The starting design is a 73-residue minibinder that lays two strands along a fimbrial protein from Photobacterium leiognathi.

Target sequence: MKKTSININFENCSESIESVKLKLSGNPDTIDSNTLLVNGDKYMGFSILFLTLDDEQLNLNGDAKVINFNDGKDKSITFSASLNQTTLDVSEGAFSARATFEVEYQ

Starting binder: MAKRFRIQFEAEGIASSNIDDSEQITEPTAEEEDDTDVEVSYDDDDPNVRKAKITYLDTGEVVNITFKVIDDN

A model of the two together, with the target as the first chain:
């Protein structure tokens, strides 16, 4: 299964800031409403699952999750997106998806 | 005061009946809001790196971020 990681580095962040709050928003999947609905010709049988580096789920439209910056002086966070199968059979074809991450610090 | 900005995650791809064989392209970006100004740029020839400068219009505060997308094949 393919897993895409997204790293966000904060270039001019104060050293006193140690974490951010990250909230995921978007259209929920019809079978697993904590994951992101993908758009296709029909229901595709999978959704997008977002995880932190510690393998904790970022729930769609859930409470903001506190994400600690990486150890050391780099001010960055990483999360991943992966395809999450929801039905026994998966449809073939093109798909798209869209979500918003709200990032809050301090 | 807390500072907030929004990142749009956009994915598109081609699904296979074996989900592990599916192809996906992911493009994160920062979005301009009524209270922010956003400048987005890409760095050099690396399409997986994108930079954003977010200026909060009420305070003039600037946040500079770099996105990096990593595919784990």

The binder's first strand pairs through backbone hydrogen bonds with target residues Gly93 to Tyr105, while its fifth follows the target's N-terminal stretch from Lys3 to Asn12. Binder residues Phe5, Ile7, Phe9, Ala15 and Ile19 rest against largely hydrophobic target side chains. Every structure and binding outcome here is computed, and none has been measured. Each step makes substitutions in the working design, the best binder so far.

## Step 1: Positions 5 and 63

Phe5His alters a ring lying against target Phe10 and Val103, and Val63Thr alters a contact with target Tyr105. Predicted binding is about the same, so neither is kept. His5 leaves Phe10 but holds Val103 and hydrogen-bonds to Tyr105, perhaps offsetting the lost packing. Thr63 only grazes the target.

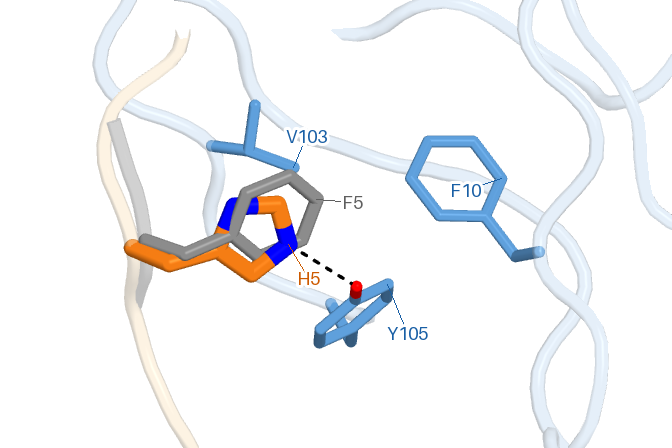
Phe5His beside target Phe10, Val103 and Tyr105, with the old side chain gray, the new one orange and target residues blue. Only one of the repeated predictions is pictured each time, with dashes for its possible hydrogen bonds; a bond that most other predictions lack is treated as absent in the text.

## Step 2: Positions 11 and 65

Ala11Phe enlarges a residue whose backbone pairs with target Ala97, while Ile65Asp replaces one packed against target Ile8 and Phe10. The result is a far poorer predicted binder and is dropped. Phe11 reaches target Ile6, Ile48, Phe50 and Ala81, whereas Asp65 loses its packing. The ring may crowd the interface, or the charge may sit badly beside nonpolar residues; this pair cannot separate the two.

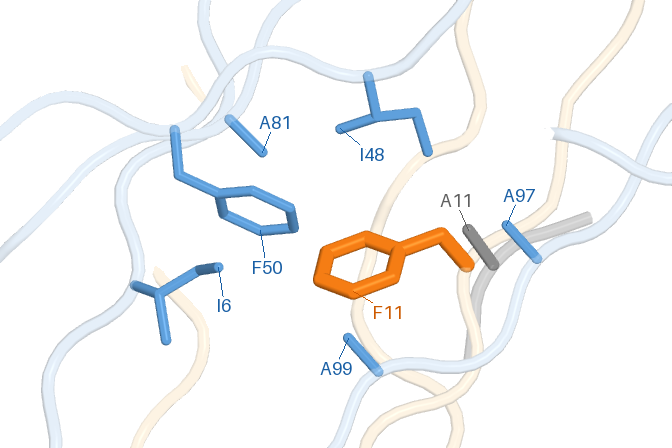
Ala11Phe among target Ile6, Ile48, Phe50 and Ala81.

## Step 3: Positions 14 and 26

Ile14Lys and Thr26Ser change residues that merely brush the target, the first at Gly93 to Phe95 and the second at Thr4 and Ile6. The variant is predicted to bind about as well and is set aside. Both new side chains remain marginal, so there was probably little to lose.

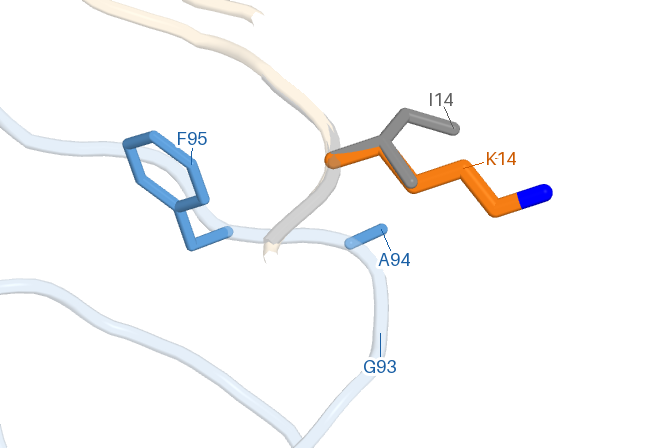
Ile14Lys near target Gly93, Ala94 and Phe95.

## Step 4: Position 3

Lys3Arg replaces a binder residue that packs against target Tyr105 and pairs with its backbone. Predicted binding holds level, and lysine stays. Arginine makes both contacts too, as suits another long, positive side chain.

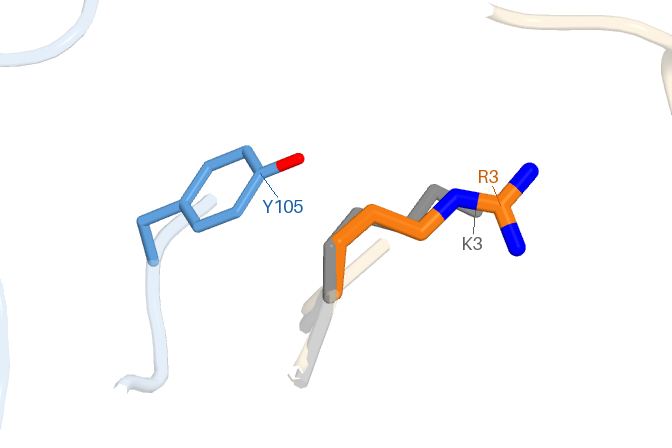
Lys3Arg beside target Tyr105.

## Step 5: Positions 11 and 19

Ala11Gln changes the backbone partner of target Ala97, and Ile19Phe changes a loop residue resting on target Phe46, Leu83 and Gln85. The pair is neither a better nor a poorer predicted binder and is not adopted. Gln11 adds a hydrogen bond to target Thr4, so position 11 can accommodate more than alanine. Phe19 trades Gln85 for Val90, apparently an even exchange.

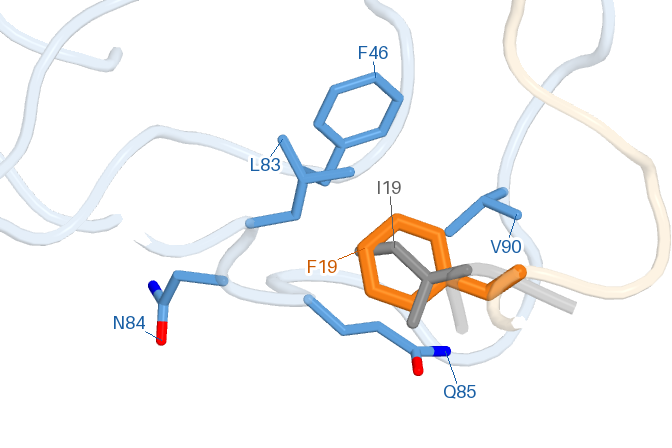
Ile19Phe near target Phe46, Leu83, Gln85 and Val90.

## Step 6: Position 6

Arg6Lys replaces a residue that lies on target Thr100 and forms a salt bridge with target Glu102. With predicted binding essentially unchanged, arginine remains. Lysine touches both residues without the bridge, suggesting that this ion pair adds little.

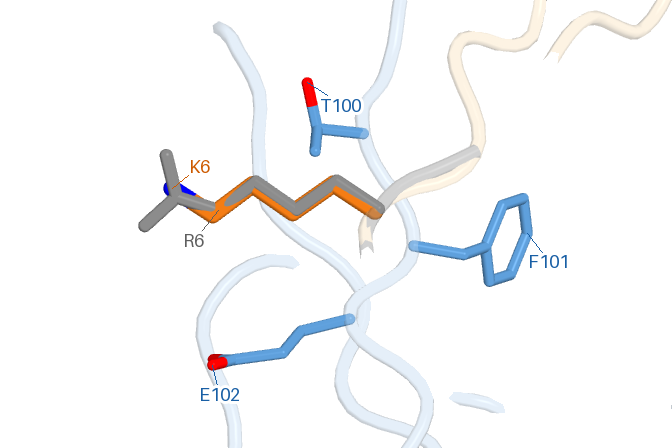
Arg6Lys beside target Thr100 and Glu102.

## Step 7: Position 63

Val63Ile adds a carbon to a side chain touching target Tyr105. The variant is a comparable predicted binder and is not kept. Isoleucine meets the same ring and finds no further partner.

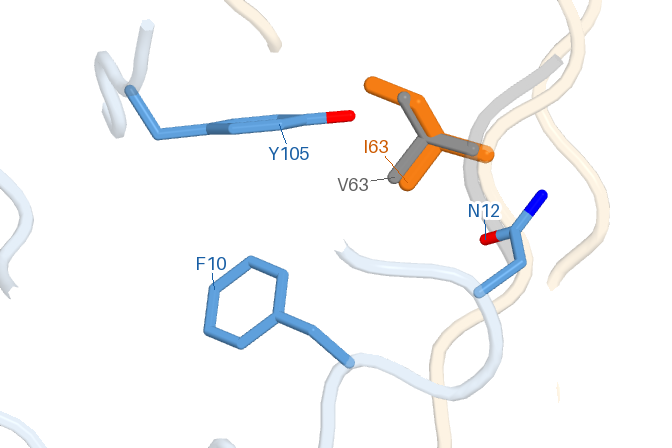
Val63Ile near target Phe10, Asn12 and Tyr105.

## Step 8: Positions 10 and 72

Glu10Leu replaces the salt-bridge partner of target Arg98, and Asp72Glu lengthens a residue paired with target Lys3. The design is predicted to bind much as before, so both are left behind. Leu10 scarcely reaches Arg98, while Glu72 preserves the backbone pairing and packing. The bridge appears dispensable.

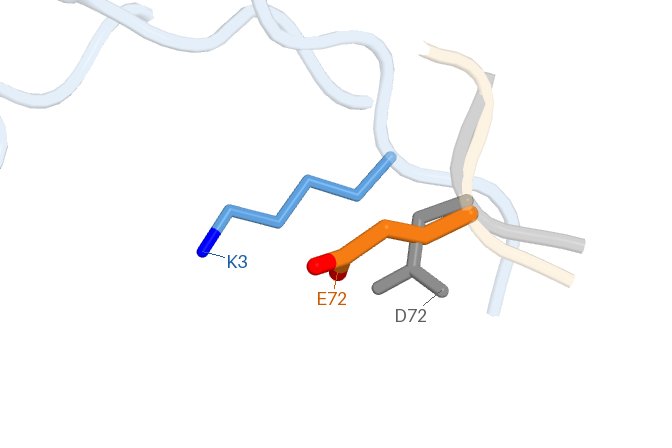
Asp72Glu beside target Lys3.

## Step 9: Position 4

Arg4Gln removes the charge from a residue salt-bridged to target Glu104. There is no clear change in predicted binding, and the working design stands. Glutamine makes only glancing contact, so this bridge also seems to count for little, perhaps because water competes for such charges.

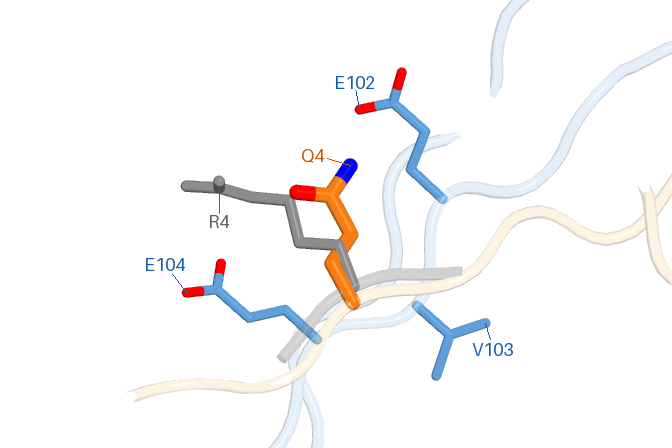
Arg4Gln near target Glu102, Val103 and Glu104.

## Step 10: Positions 24 and 26

Gln24Leu and Thr26Val change the binder's second strand, where Gln24 skims target Thr4, Leu83 and Phe95, and Thr26 skims target Thr4 and Ile6. This is a better predicted binder, and it becomes the working design. Leu24 now packs against Leu83 and Phe95, and Val26 against Thr4 and Ile6. Replacing polar groups with hydrocarbon probably seals this mostly nonpolar surface more completely, though neither substitution can be credited alone.

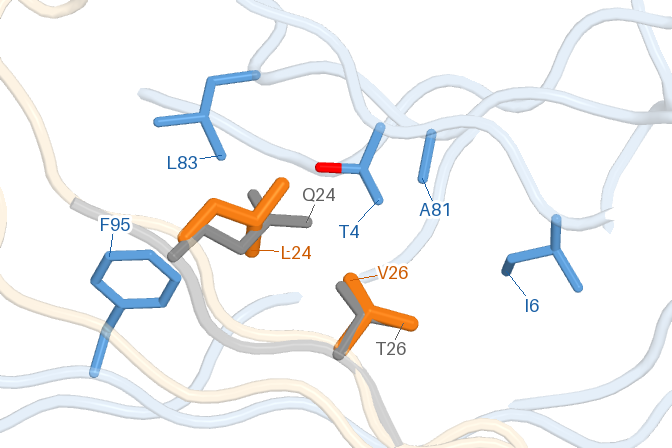
Gln24Leu and Thr26Val beside target Thr4, Ile6, Leu83 and Phe95.

## Step 11: Positions 10 and 14

Glu10Tyr replaces the acid bridging to target Arg98, and Ile14Lys replaces a side chain now resting on target Ala94. Predicted binding matches the working design, which is retained. Tyr10 lies against Arg98, possibly compensating for the bridge, while Lys14 makes little contact.

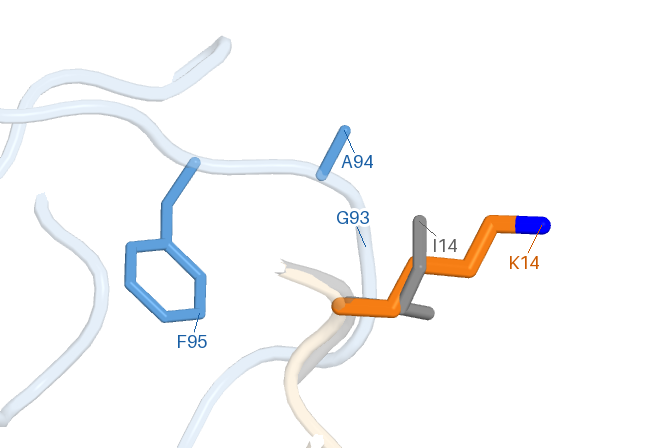
Ile14Lys near target Gly93, Ala94 and Phe95.

## Step 12: Positions 10 and 70

Glu10Gln neutralizes the partner of target Arg98, and Ile70Lys changes a residue backbone-bonded to target Ser5. The pair is predicted to bind about equally well and is not carried forward. Gln10 hardly touches Arg98, while Lys70 keeps the backbone bond, which needs no particular side chain.

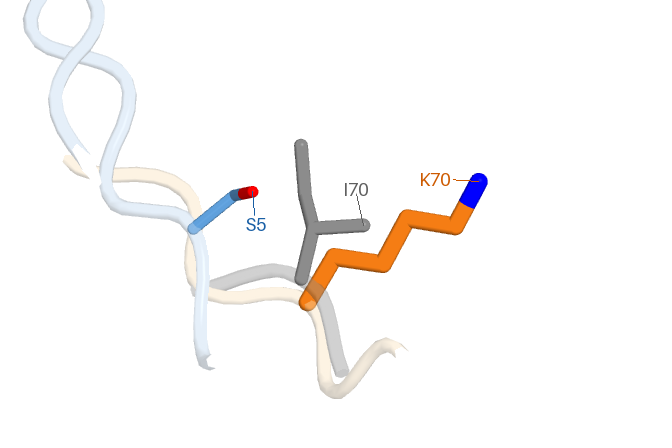
Ile70Lys beside target Ser5.

## Step 13: Positions 24 and 70

Leu24Ile reshapes the contact with target Leu83 and Phe95, and Ile70Val shortens the partner of target Ser5. Predicted binding stays about level, and neither is taken up. Ile24 holds Phe95 but loses Leu83, and Val70 still pairs with Ser5. Nonpolar character may matter more than exact shape at position 24.

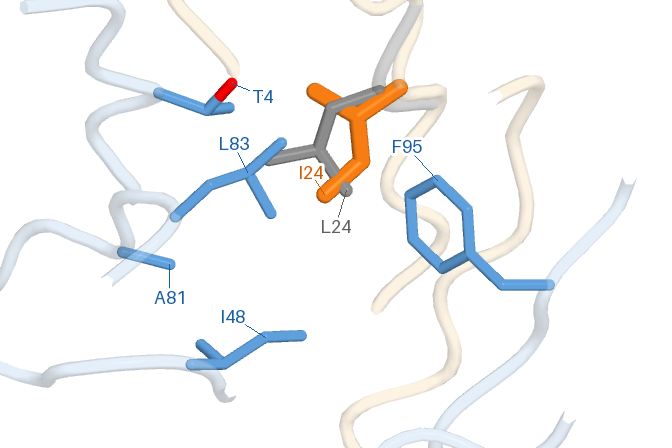
Leu24Ile near target Leu83 and Phe95.

## Step 14: Position 3

Lys3Arg is tried in the current working design, where the lysine still lies against target Tyr105. Again the variant is a similar predicted binder, and lysine stays. Arginine reproduces the packing and backbone bond, so the two appear interchangeable.

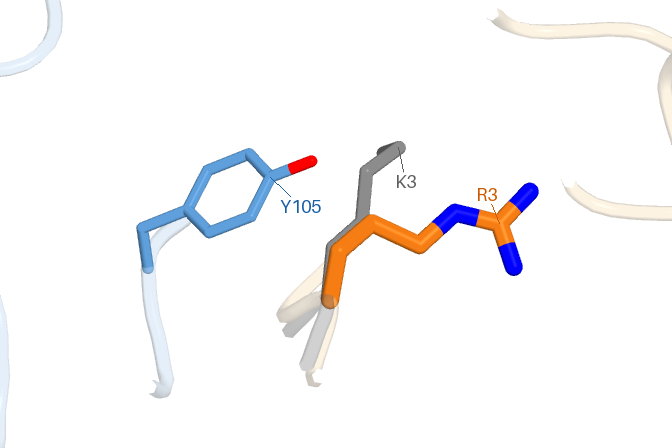
Lys3Arg beside target Tyr105.

## Step 15: Position 62

Val62Ile enlarges a fifth-strand residue that has no consistent target contact in the working design. The variant is predicted to bind better and becomes the new working design. Ile62 packs against target Glu11 and pairs with its backbone, a role Asn64 held at the start.

The strand has shifted by two residues: binder Asn64 now pairs with target Asn9, and binder Ile70 with target Lys3. The gain plausibly comes from this new alignment, although the contacts do not show why one extra carbon favors it.

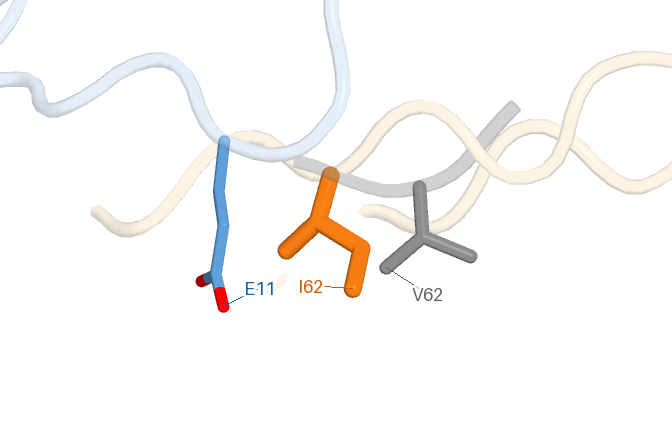
Val62Ile beside target Glu11, with the old binder laid onto the new pose.

## Step 16: Position 15

Ala15Asp puts an acid where alanine nestles against target Phe46 and Phe95 and pairs with the backbone of target Gly93. It gives a poorer predicted binder, so alanine stays. Aspartate retains all those contacts. The likely cost is shielding a charge from water between aromatic rings, with target Glu92 also nearby.

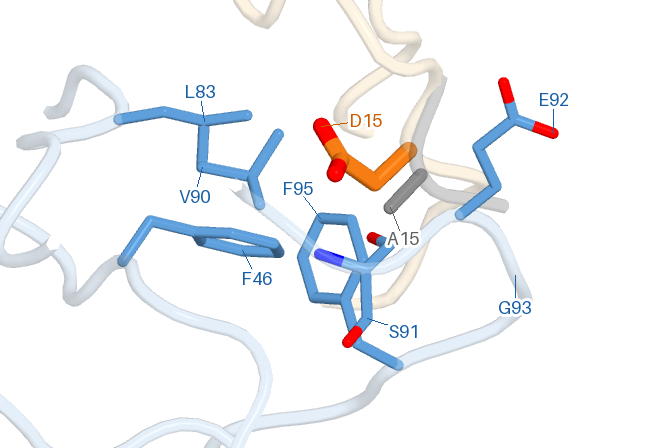
Ala15Asp among target Phe46, Glu92, Gly93 and Phe95.

## Step 17: Positions 10 and 73

Glu10Asp shortens the residue that packs against and bridges to target Arg98, while Asn73Asp changes the terminal residue, loosely near target Met1. The pair is predicted to bind worse and is discarded. Asp10 keeps the bridge without the packing, Asp73 grazes target Lys2, and binder Ile62 loses its packing on target Glu11. Since other replacements of Glu10 were tolerated, the contacts offer no clear explanation.

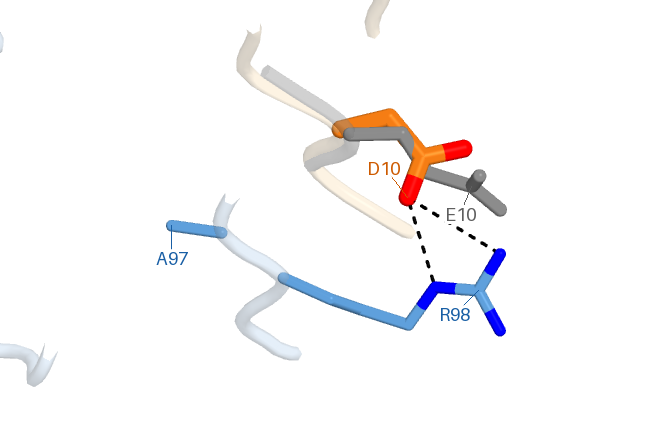
Glu10Asp beside target Ala97 and Arg98.

## Step 18: Position 64

Asn64Tyr replaces a residue that pairs with the backbone of target Asn9 and hydrogen-bonds to target Asn9 and Glu11. This variant is a poorer predicted binder and is not kept. Tyr64 sits against target Glu11 and Asn12, taking over Ile62's backbone pairing with Glu11. The strand appears to slip back toward its original alignment, suggesting that asparagine helps hold the shifted one.

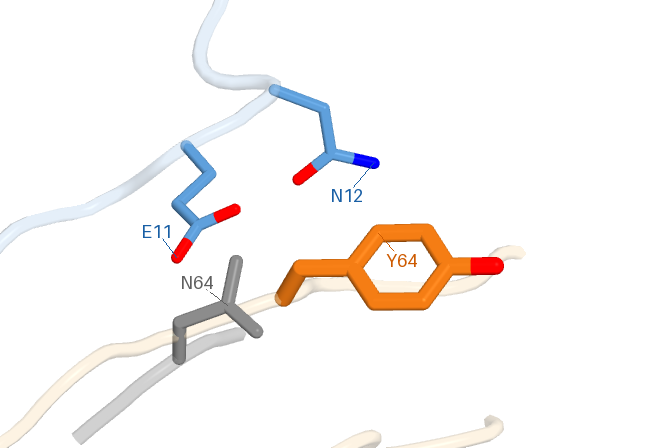
Asn64Tyr beside target Glu11 and Asn12, with the old binder laid onto the new pose.

## The resulting design

The best design overall comes from step 15 and carries Gln24Leu, Thr26Val and Val62Ile. It is a far better predicted binder than the starting design, and its interface is modelled with confidence.

Final binder: MAKRFRIQFEAEGIASSNIDDSELIVEPTAEEEDDTDVEVSYDDDDPNVRKAKITYLDTGEIVNITFKVIDDN

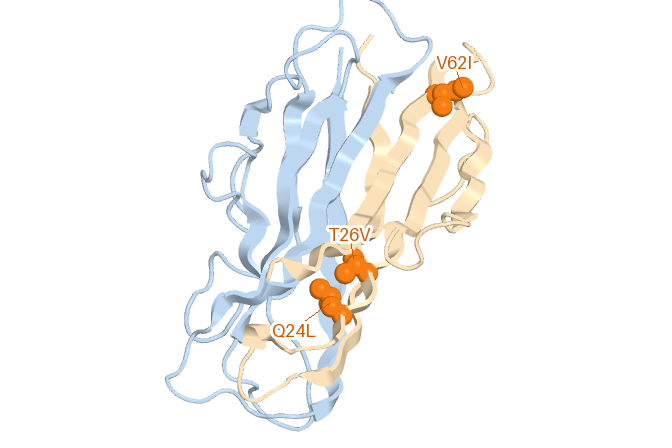
The whole final complex, with the target pale blue, the binder pale orange and side chains that differ from the start as orange spheres.

## What this target wants

The predictions favor two backbone-paired strands with hydrophobic side chains filling the interface. Binder Phe5, Ile7 and Phe9 supply central packing, with Phe9 reaching target Ile6, Leu36, Phe50, Ala81, Ala99 and Phe101, though positions 7 and 9 were never varied. Around target Phe46 and Phe95, the models favor alanine at binder position 15, a sizeable hydrophobe at 19, and leucine or isoleucine at 24, accompanied by valine at 26 against target Thr4. On the fifth strand they favor Ile62 opposite target Glu11 and the small, polar Asn64 opposite target Asn9.

Binder positions 3, 4, 6, 14 and 70 tolerate the changes tried, and individual salt bridges to target Arg98, Glu102 and Glu104 appear to add little. The predictions argue against an acid at 15 and a bulky ring at 64. They also disfavor Ala11Phe with Ile65Asp, strongly, and Glu10Asp with Asn73Asp, without showing which member of either pair is responsible.